Designing a minibinder against archease

The target is archease from Thermodesulfobacteriota, possibly just one domain of the protein. Its binding site spans helices, strands and long loops, mixing hydrophobic side chains with charged ones.

Target sequence: MKRKKEKVFYFQPSFLLFPYIMRIGFVKNLITIKNCNMLKLGGLNMMKFEAFEHGADIGIRGYGKTLSEAFSNILKALVTLLVEKIDWKEINLREKHSIKVEAEFLDELLVIFINKVLSLFYLEKVLFFEFKGEIEEKNGKYILKGELLGENYSHEKFGYGVEVKGATFTMAEVKKEKDLWVAQCVVDV

Starting binder, 66 residues: EKIRYTLDIRPTPYRGLDQDKGKFVPRYRIFLDLSSEEEPEPETHLFSAPEEDVEKVVEEILKAVQ

Backbone model:
């Protein structure tokens, strides 16, 4: 009859407590995906970025196998807020802009990075979708250096999203979880 | 080489943007970890779905690995 109620609490709200499921098996028909940066599995796209609700503001998050990849993918989350629509297959990455930023901590580096990208978008009217470069720790600081890749803004192609006033330190975090880097913060809208 | 998978399904503590619906909805995260004897450190693949789609997404993942 008695179970240890404190450790085996089952919450069965309609969707908050899908039972924790762990399954183990052997792959028979899946091609090795060790070097794939984008994986389509059974018609499904792996999550590389997302936006999430945070009060009246919006959080953005990027994922990557490397720190630079996570910083690149959070830009995609940012663009989904800046514009009304994106056809990812129709993006033309012809615009390039060198970028170098530094900070003592990775969450600071991220906030500075996003705010620089926002500044360039509003000044130059270029939507940046990707970052290619390196993030290195040197002399007690992190240095991000490389190129932003993007496309000139066109209202006909992208429409209007919401105004993003800036990245903030709210929930700002850069960490490695398992083998996956996660970069996130809340942006002020 | 034999590749082992682990499938870990959890609700998220936040509402995530559903780009098709244009609004924030409750979502689940689905972790697929792949490993082998030669590379025992898992390779993690992350998927997300609203509650009504979780079973379909899990079914598609299992079809792909089994």
């Amino acid at each position: 009859m008695k179970r240890k109620k404190e450790k085996v609490f089952y919450f069965q709200p309609s969707f908050l407590l899908f039972p924790y499921i762990m399954r183990i098996g052997f792959v028979k028909n899946l091609i090795t995906i060790k070097n794939c940066n984008m994986l389509k599995l059974g018609g499904l796209n792996m999550m590389k970025f997302e936006a999430f609700e945070h009060g009246a503001d919006i959080g953005i998050r990027g994922y990557g196998k490397t720190l630079s990849e996570a910083f690149s993918n959070i830009l995609k989350a940012l663009v989904t807020l800046l514009v009304e629509k994106i056809d990812w297959k129709e993006i033309n990455l012809r615009e390039k802009h060198s970028i170098k930023v530094e900070a003592e901590f990775l969450d600071e580096l991220l906030v500075i990075f996003i705010n620089k990208v926002l500044s360039l978008f509003y000044l130059e009217k270029v939507l940046f979708f990707e970052f290619k470069g390196e993030i290195e720790e040197k002399n007690g600081k992190y240095i991000l250096k490389g190129e932003l890749l993007g496309e000139n803004y066109s209202h006909e192609k992208f429409g209007y999203g919401v105004e993003v006033k800036g990245a903030t330190f709210t929930m700002a975090e850069v960490k490695k979880e398992k083998d996956l880097w996660v970069a996130q913060c809340v942006v002020d809208v | 080489e034999k590749i082992r998978y682990t499938l870990d399904i959890r609700p998220t503590p936040y509402r995530g943007l559903d780009q098709d619906k244009g609004k924030f909805v409750p979502r689940y995260r689905i972790f697929l970890d792949l490993s082998s004897e030669e590379e025992p450190e898992p390779e993690t693949h992350l998927f997300s779905a609203p509650e009504e789609d979780v079973e379909k997404v899990v079914e598609e993942i299992l079809k792909a690995v089994q």

All structures and effects on binding here are a prediction model's informed guesses, not measurements. Each candidate makes changes to the baseline, the best binder so far, and these carry forward only when it becomes the new baseline.

1. Problem: Binder L17 hydrogen-bonds to target A51 through the backbone, Y28 rests on target F15, and P42 grazes target D179. What does L17A + Y28F + P42L do? Solution: Predicted binding is weaker. No reliable pose emerges, so the cause is unclear.

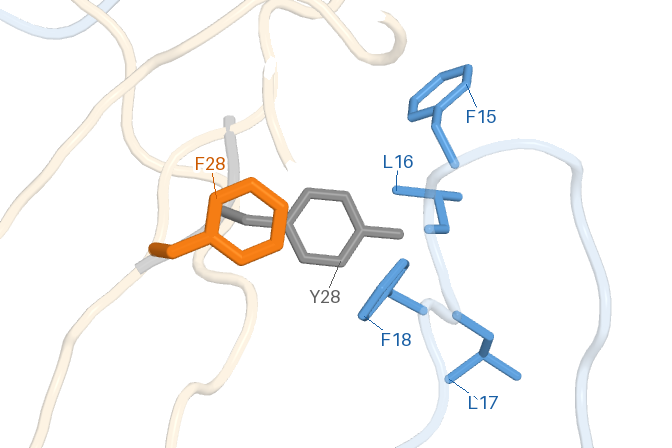
Y28F near target F15 and F18, with the old side chain gray, the new orange and the target blue. Here and below, any dashes link polar atoms that lie close in one sampled model; some don't hold up in repeat predictions, and the text doesn't count them.

2. Problem: Binder strand residue F24 lies against target F52, E53 and I58, while T44 hydrogen-bonds to target K65 and D179. How does F24Y + T44Q fare? Solution: The pair is expected to hurt. Its contacts are uncertain, but the added hydroxyl may suit that largely hydrophobic patch poorly.

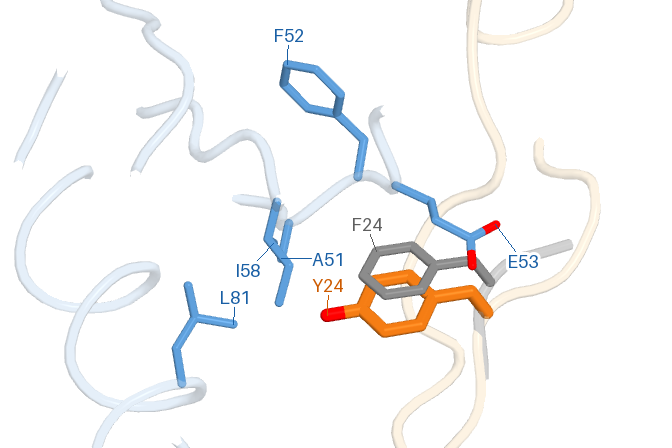
F24Y beside target F52, E53 and I58.

3. Problem: On the binder's strands, L34 touches target I33 and H45 touches target M46. What follows from L34V + H45V? Solution: It is predicted to be tolerated, and the baseline stays. In a shifted pose, V34 only brushes target M38, while V45 meets target M38 and M46. Lost and gained packing may balance.

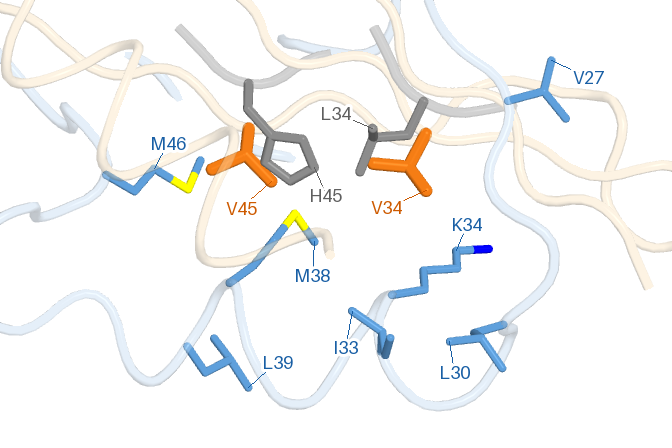
L34V + H45V near target I33, M38 and M46.

4. Problem: Binder E39 forms a salt bridge with target K34, and strand residue L46 nestles against target M47, Y63 and L180. What about E39Q + L46K? Solution: The modelled interface deteriorates. The pose is unsettled, though placing lysine's charge among hydrophobic neighbours is a plausible cost.

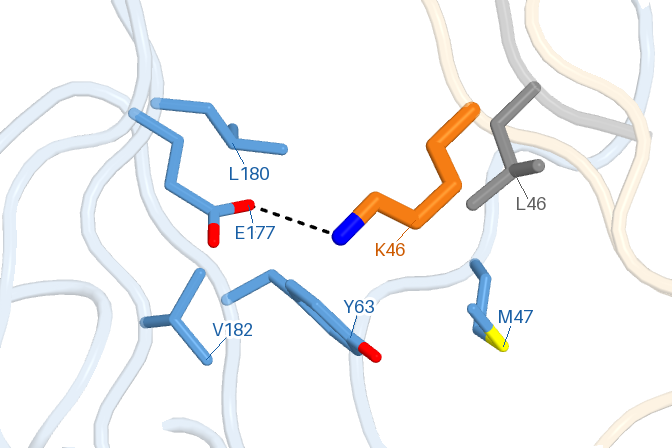
L46K beside target M47, Y63 and L180.

5. Problem: In the binder's strands, I9 contacts target F18 and I21, while P26 has no consistent partner. What is the effect of I9K + P26F? Solution: It is predicted to be damaging, with no dependable pose. Lysine may disturb hydrophobic packing, or replacing proline may alter the fold.

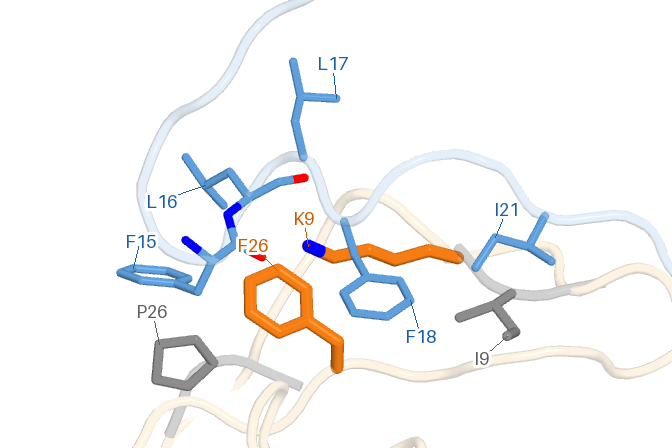
I9K + P26F near target F15, F18 and I21.

6. Problem: Binder L7 pairs its backbone with target R23, G16 skims target A51 and F52, and helical E51 lacks steady contact. How does L7Q + G16S + E51N compare? Solution: Predicted binding weakens. The geometry is uncertain; position 7 may prefer a hydrophobic residue, or position 16 may lack room.

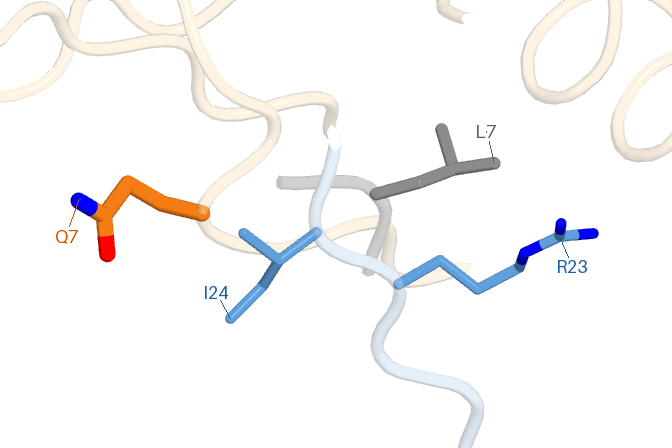
L7Q beside target R23 and I24.

7. Problem: Near the binder's N-terminus, E1 salt-bridges target K34, I3 lies along target V27, and D8 touches target Y20. What does E1D + I3M + D8Q bring? Solution: Predicted binding is about unchanged, and the baseline stays. No pose is trustworthy, but these particular side chains may matter little.

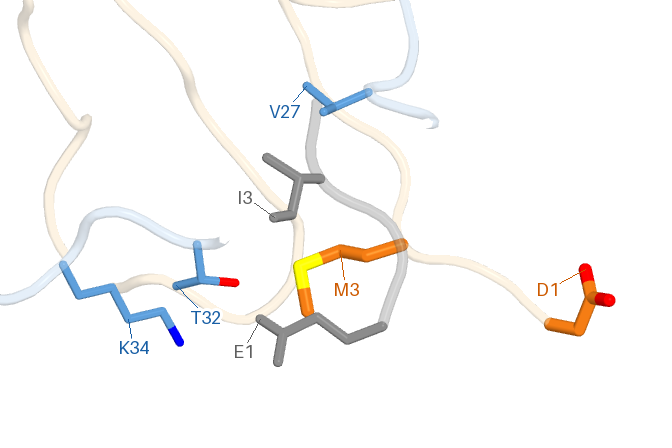
E1D + I3M near target V27, T32 and K34.

8. Problem: Binder loop residue P42 grazes target D179, and helical V57 meets target L44. What happens with P42V + V57A? Solution: The pair is predicted to be tolerated, without replacing the baseline. Both contacts persist, suggesting that alanine suffices at 57. Elsewhere, binder V65 gains target I33 and binder E60 loses target L44.

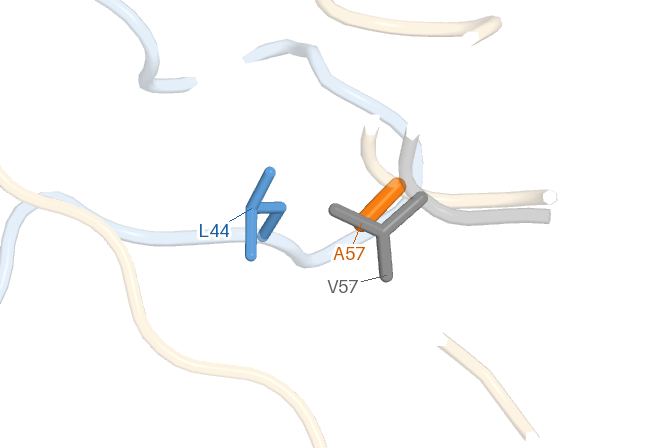
V57A beside target L44.

9. Problem: Binder L17 sits against target A51, and helical I61 against target L41. What comes of L17F + I61Y? Solution: These changes are expected to hurt. The binder cannot be placed reliably; either aromatic ring might crowd a spot that fits an aliphatic chain.

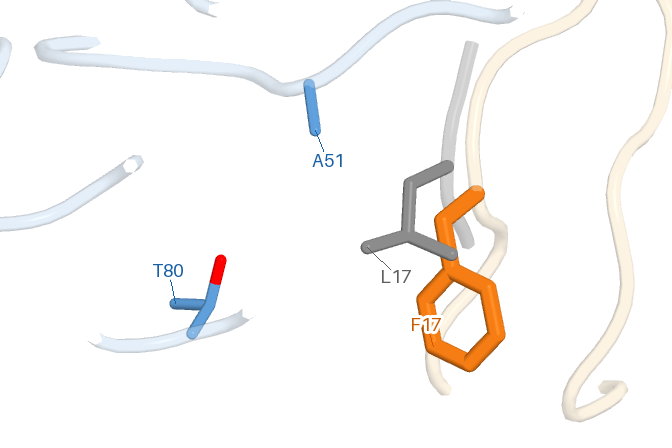
L17F near target A51 and T80.

10. Problem: Binder Y5 stretches along target residues R23 to V27, H45 touches target M46, and L62 brushes target R23. How does Y5Q + H45W + L62E fare? Solution: Predicted binding is weaker, and the pose is unresolved. Losing tyrosine's broad contact or charging the helix could be responsible, but no change is isolated.

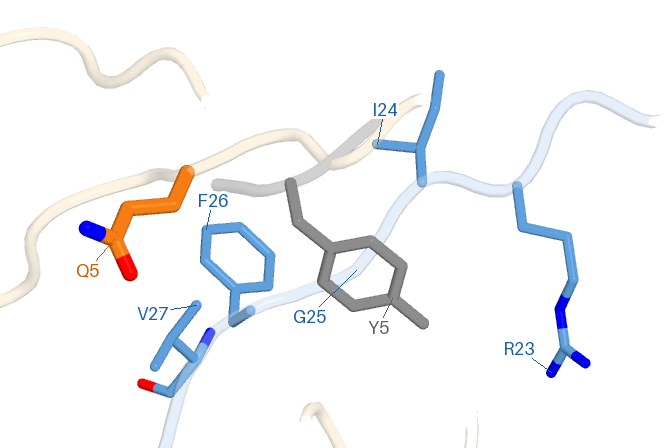
Y5Q along target R23 to V27.

11. Problem: Binder strand residue P11 just reaches target F15, while loop residue E39 salt-bridges target K34. What does P11R + E39M do? Solution: The modelled interface improves, making this the baseline. The pose shifts, and R11 packs against target L16 and hydrogen-bonds to the backbone of target L16 and F18. M39 has no steady partner, while binder Q19 gains hydrogen bonds to the backbone of target T80 and V83. Arginine offers reach and donors that proline lacks, perhaps outweighing the lost salt bridge.

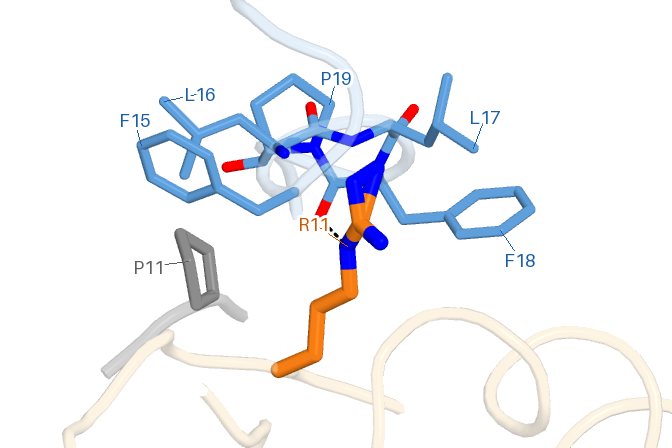
P11R near target F15, L16 and F18.

12. Problem: Binder Y5 now lies on target F26, R11 bonds to target L16 and F18, and helical E55 has no regular contact. What about Y5F + R11P + E55R? Solution: The combination is predicted to be damaging. No pose is dependable, but proline cannot supply arginine's hydrogen bonds, a likely contributor.

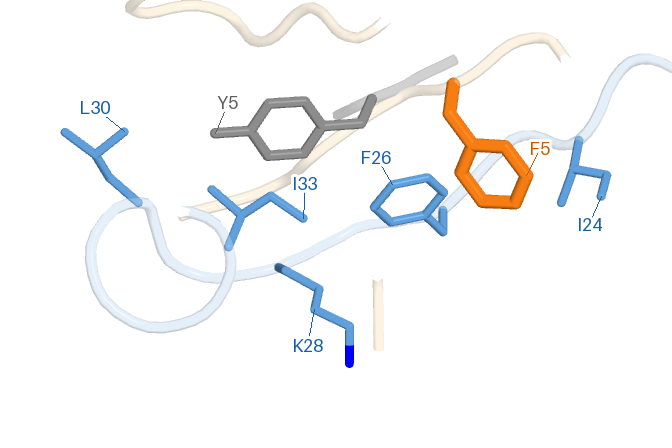
Y5F near target I24, F26 and K28.

13. Problem: Binder R11 engages target L16 and F18, while L46 contacts target M47 and Y63. What follows from R11P + L46V? Solution: Predicted binding is far weaker, with no settled pose. Removing arginine again accompanies a loss, which suggests that it matters, although valine's part is not separated.

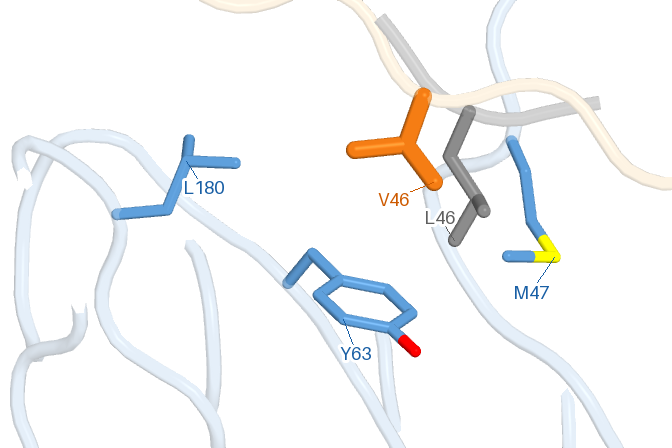
L46V beside target M47, Y63 and L180.

14. Problem: Binder loop residue R4 touches target V27, L7 pairs its backbone with target I24, and L46 meets target M47 and Y63. How does R4E + L7F + L46V compare? Solution: Predicted binding is far stronger, and this becomes the baseline. E4 contacts target K28, F7 rests on target I24, and V46 keeps leucine's contacts. As the pose shifts, binder R15 and L17 regain backbone bonds to target E53 and A51. Glutamate may suit the nearby lysine, phenylalanine offers more hydrophobic surface, and valine favors strands, but none can be credited alone.

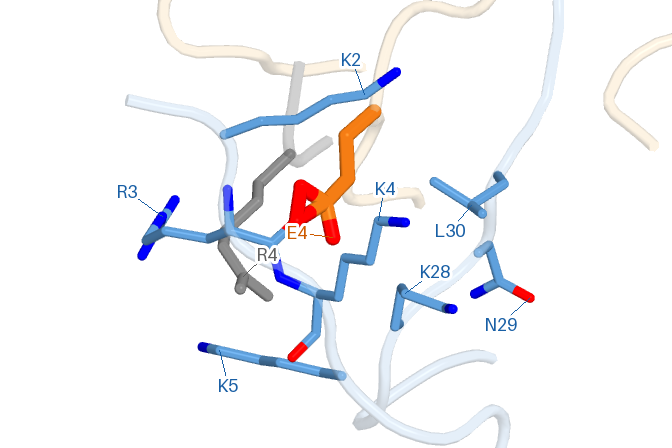
R4E near target K28, N29 and L30.

15. Problem: Binder G16 lightly touches target A51 and F52, and H45 leans on target M46. What is the effect of G16N + H45F? Solution: The modelled interface deteriorates sharply. Its contacts are uncertain, but G16 lies between binder residues that bond to the target's backbone, so a side chain there might disrupt the pairing.

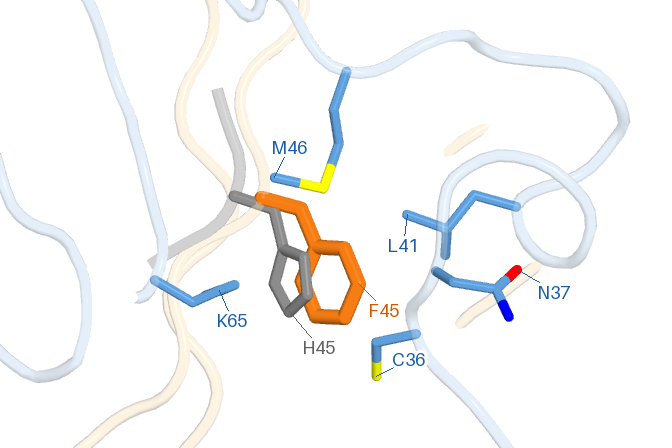
H45F near target L41, M46 and K65.

16. Problem: In the binder's loops, I3 skims target I31 and T32, while P42 touches target K178 and bonds to the backbone of target D179. What does I3Y + P42E bring? Solution: It is expected to hurt. Y3 meets target L30 and E42 adds a salt bridge to target K178, but the pose shifts and binder F7 loses target I24. Losing that packing, or proline's rigidity, may outweigh the gains.

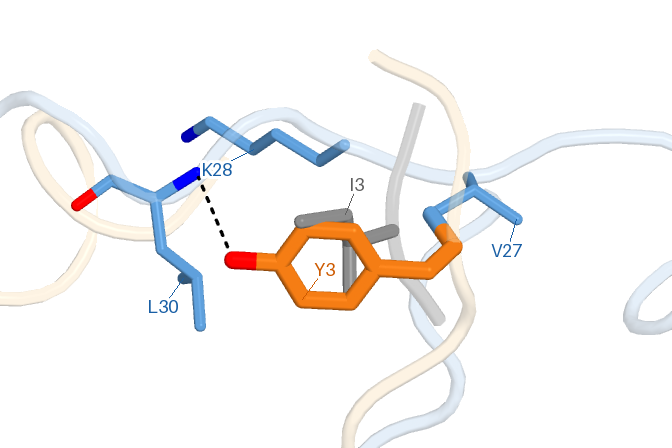
I3Y near target V27, K28 and L30.

17. Problem: On the binder's strands, T12 has no steady partner and H45 contacts target M46. What happens with T12Q + H45W? Solution: The pair is predicted to be advantageous and joins the baseline. Q12 still lacks a partner, whereas W45 spreads across target I33, L39, K40, L41 and M46. In the shifted pose, binder K2 and Y5 gain contact with target F26. Tryptophan's broad ring is the likelier cause, though it is not tested alone.

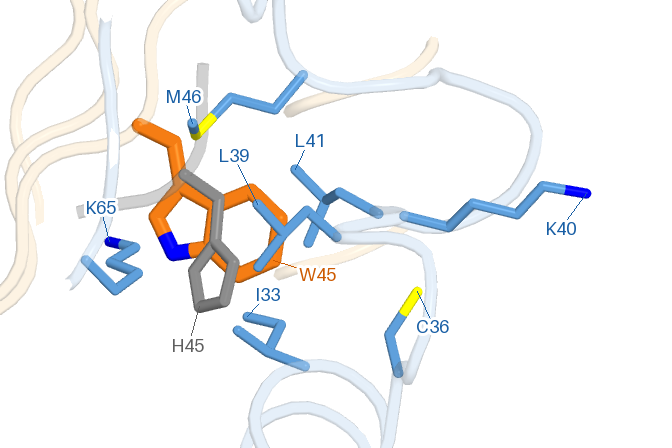
H45W among target I33, L39, K40, L41 and M46.

The best design overall carries R4E + L7F + P11R + T12Q + E39M + H45W + L46V. Its interface is modelled confidently, and its predicted binding is far stronger than the starting binder's.

Final sequence: EKIEYTFDIRRQPYRGLDQDKGKFVPRYRIFLDLSSEEMPEPETWVFSAPEEDVEKVVEEILKAVQ

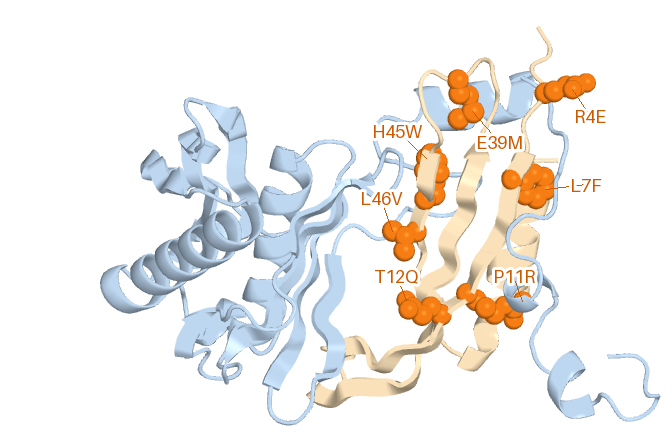
The final complex, with the target pale blue, the binder pale orange and the changed side chains as orange spheres.

The predictions favor a binder that pairs backbones with this target: binder 15 and 17 with target E53 and A51, and binder 46 with target M47. Hydrophobic packing surrounds these bonds. Binder aromatics Y14 and F24 cover target F52, V46 meets target M47 and Y63, and W45, F47 and the helix's aliphatic side chains cover the target loop from L39 to M46.

Toward the binder's N-terminus, the predictions favor aromatics at 5 and 7 along target R23 to F26, and arginine at 11 beside target L16, although only its packing persists in the final model. Polar support comes from binder Q19 bonding to the target's backbone, and from salt bridges joining binder R15, R29 and E41 to target E53, E50 and K176, respectively.

The predictions disfavor lysine at binder 9 or 46, glutamine at 5 or 7, proline at 11, replacing glycine at 16, and larger side chains at 17, 24 or 61. Each warning is tentative, because every candidate combines several changes.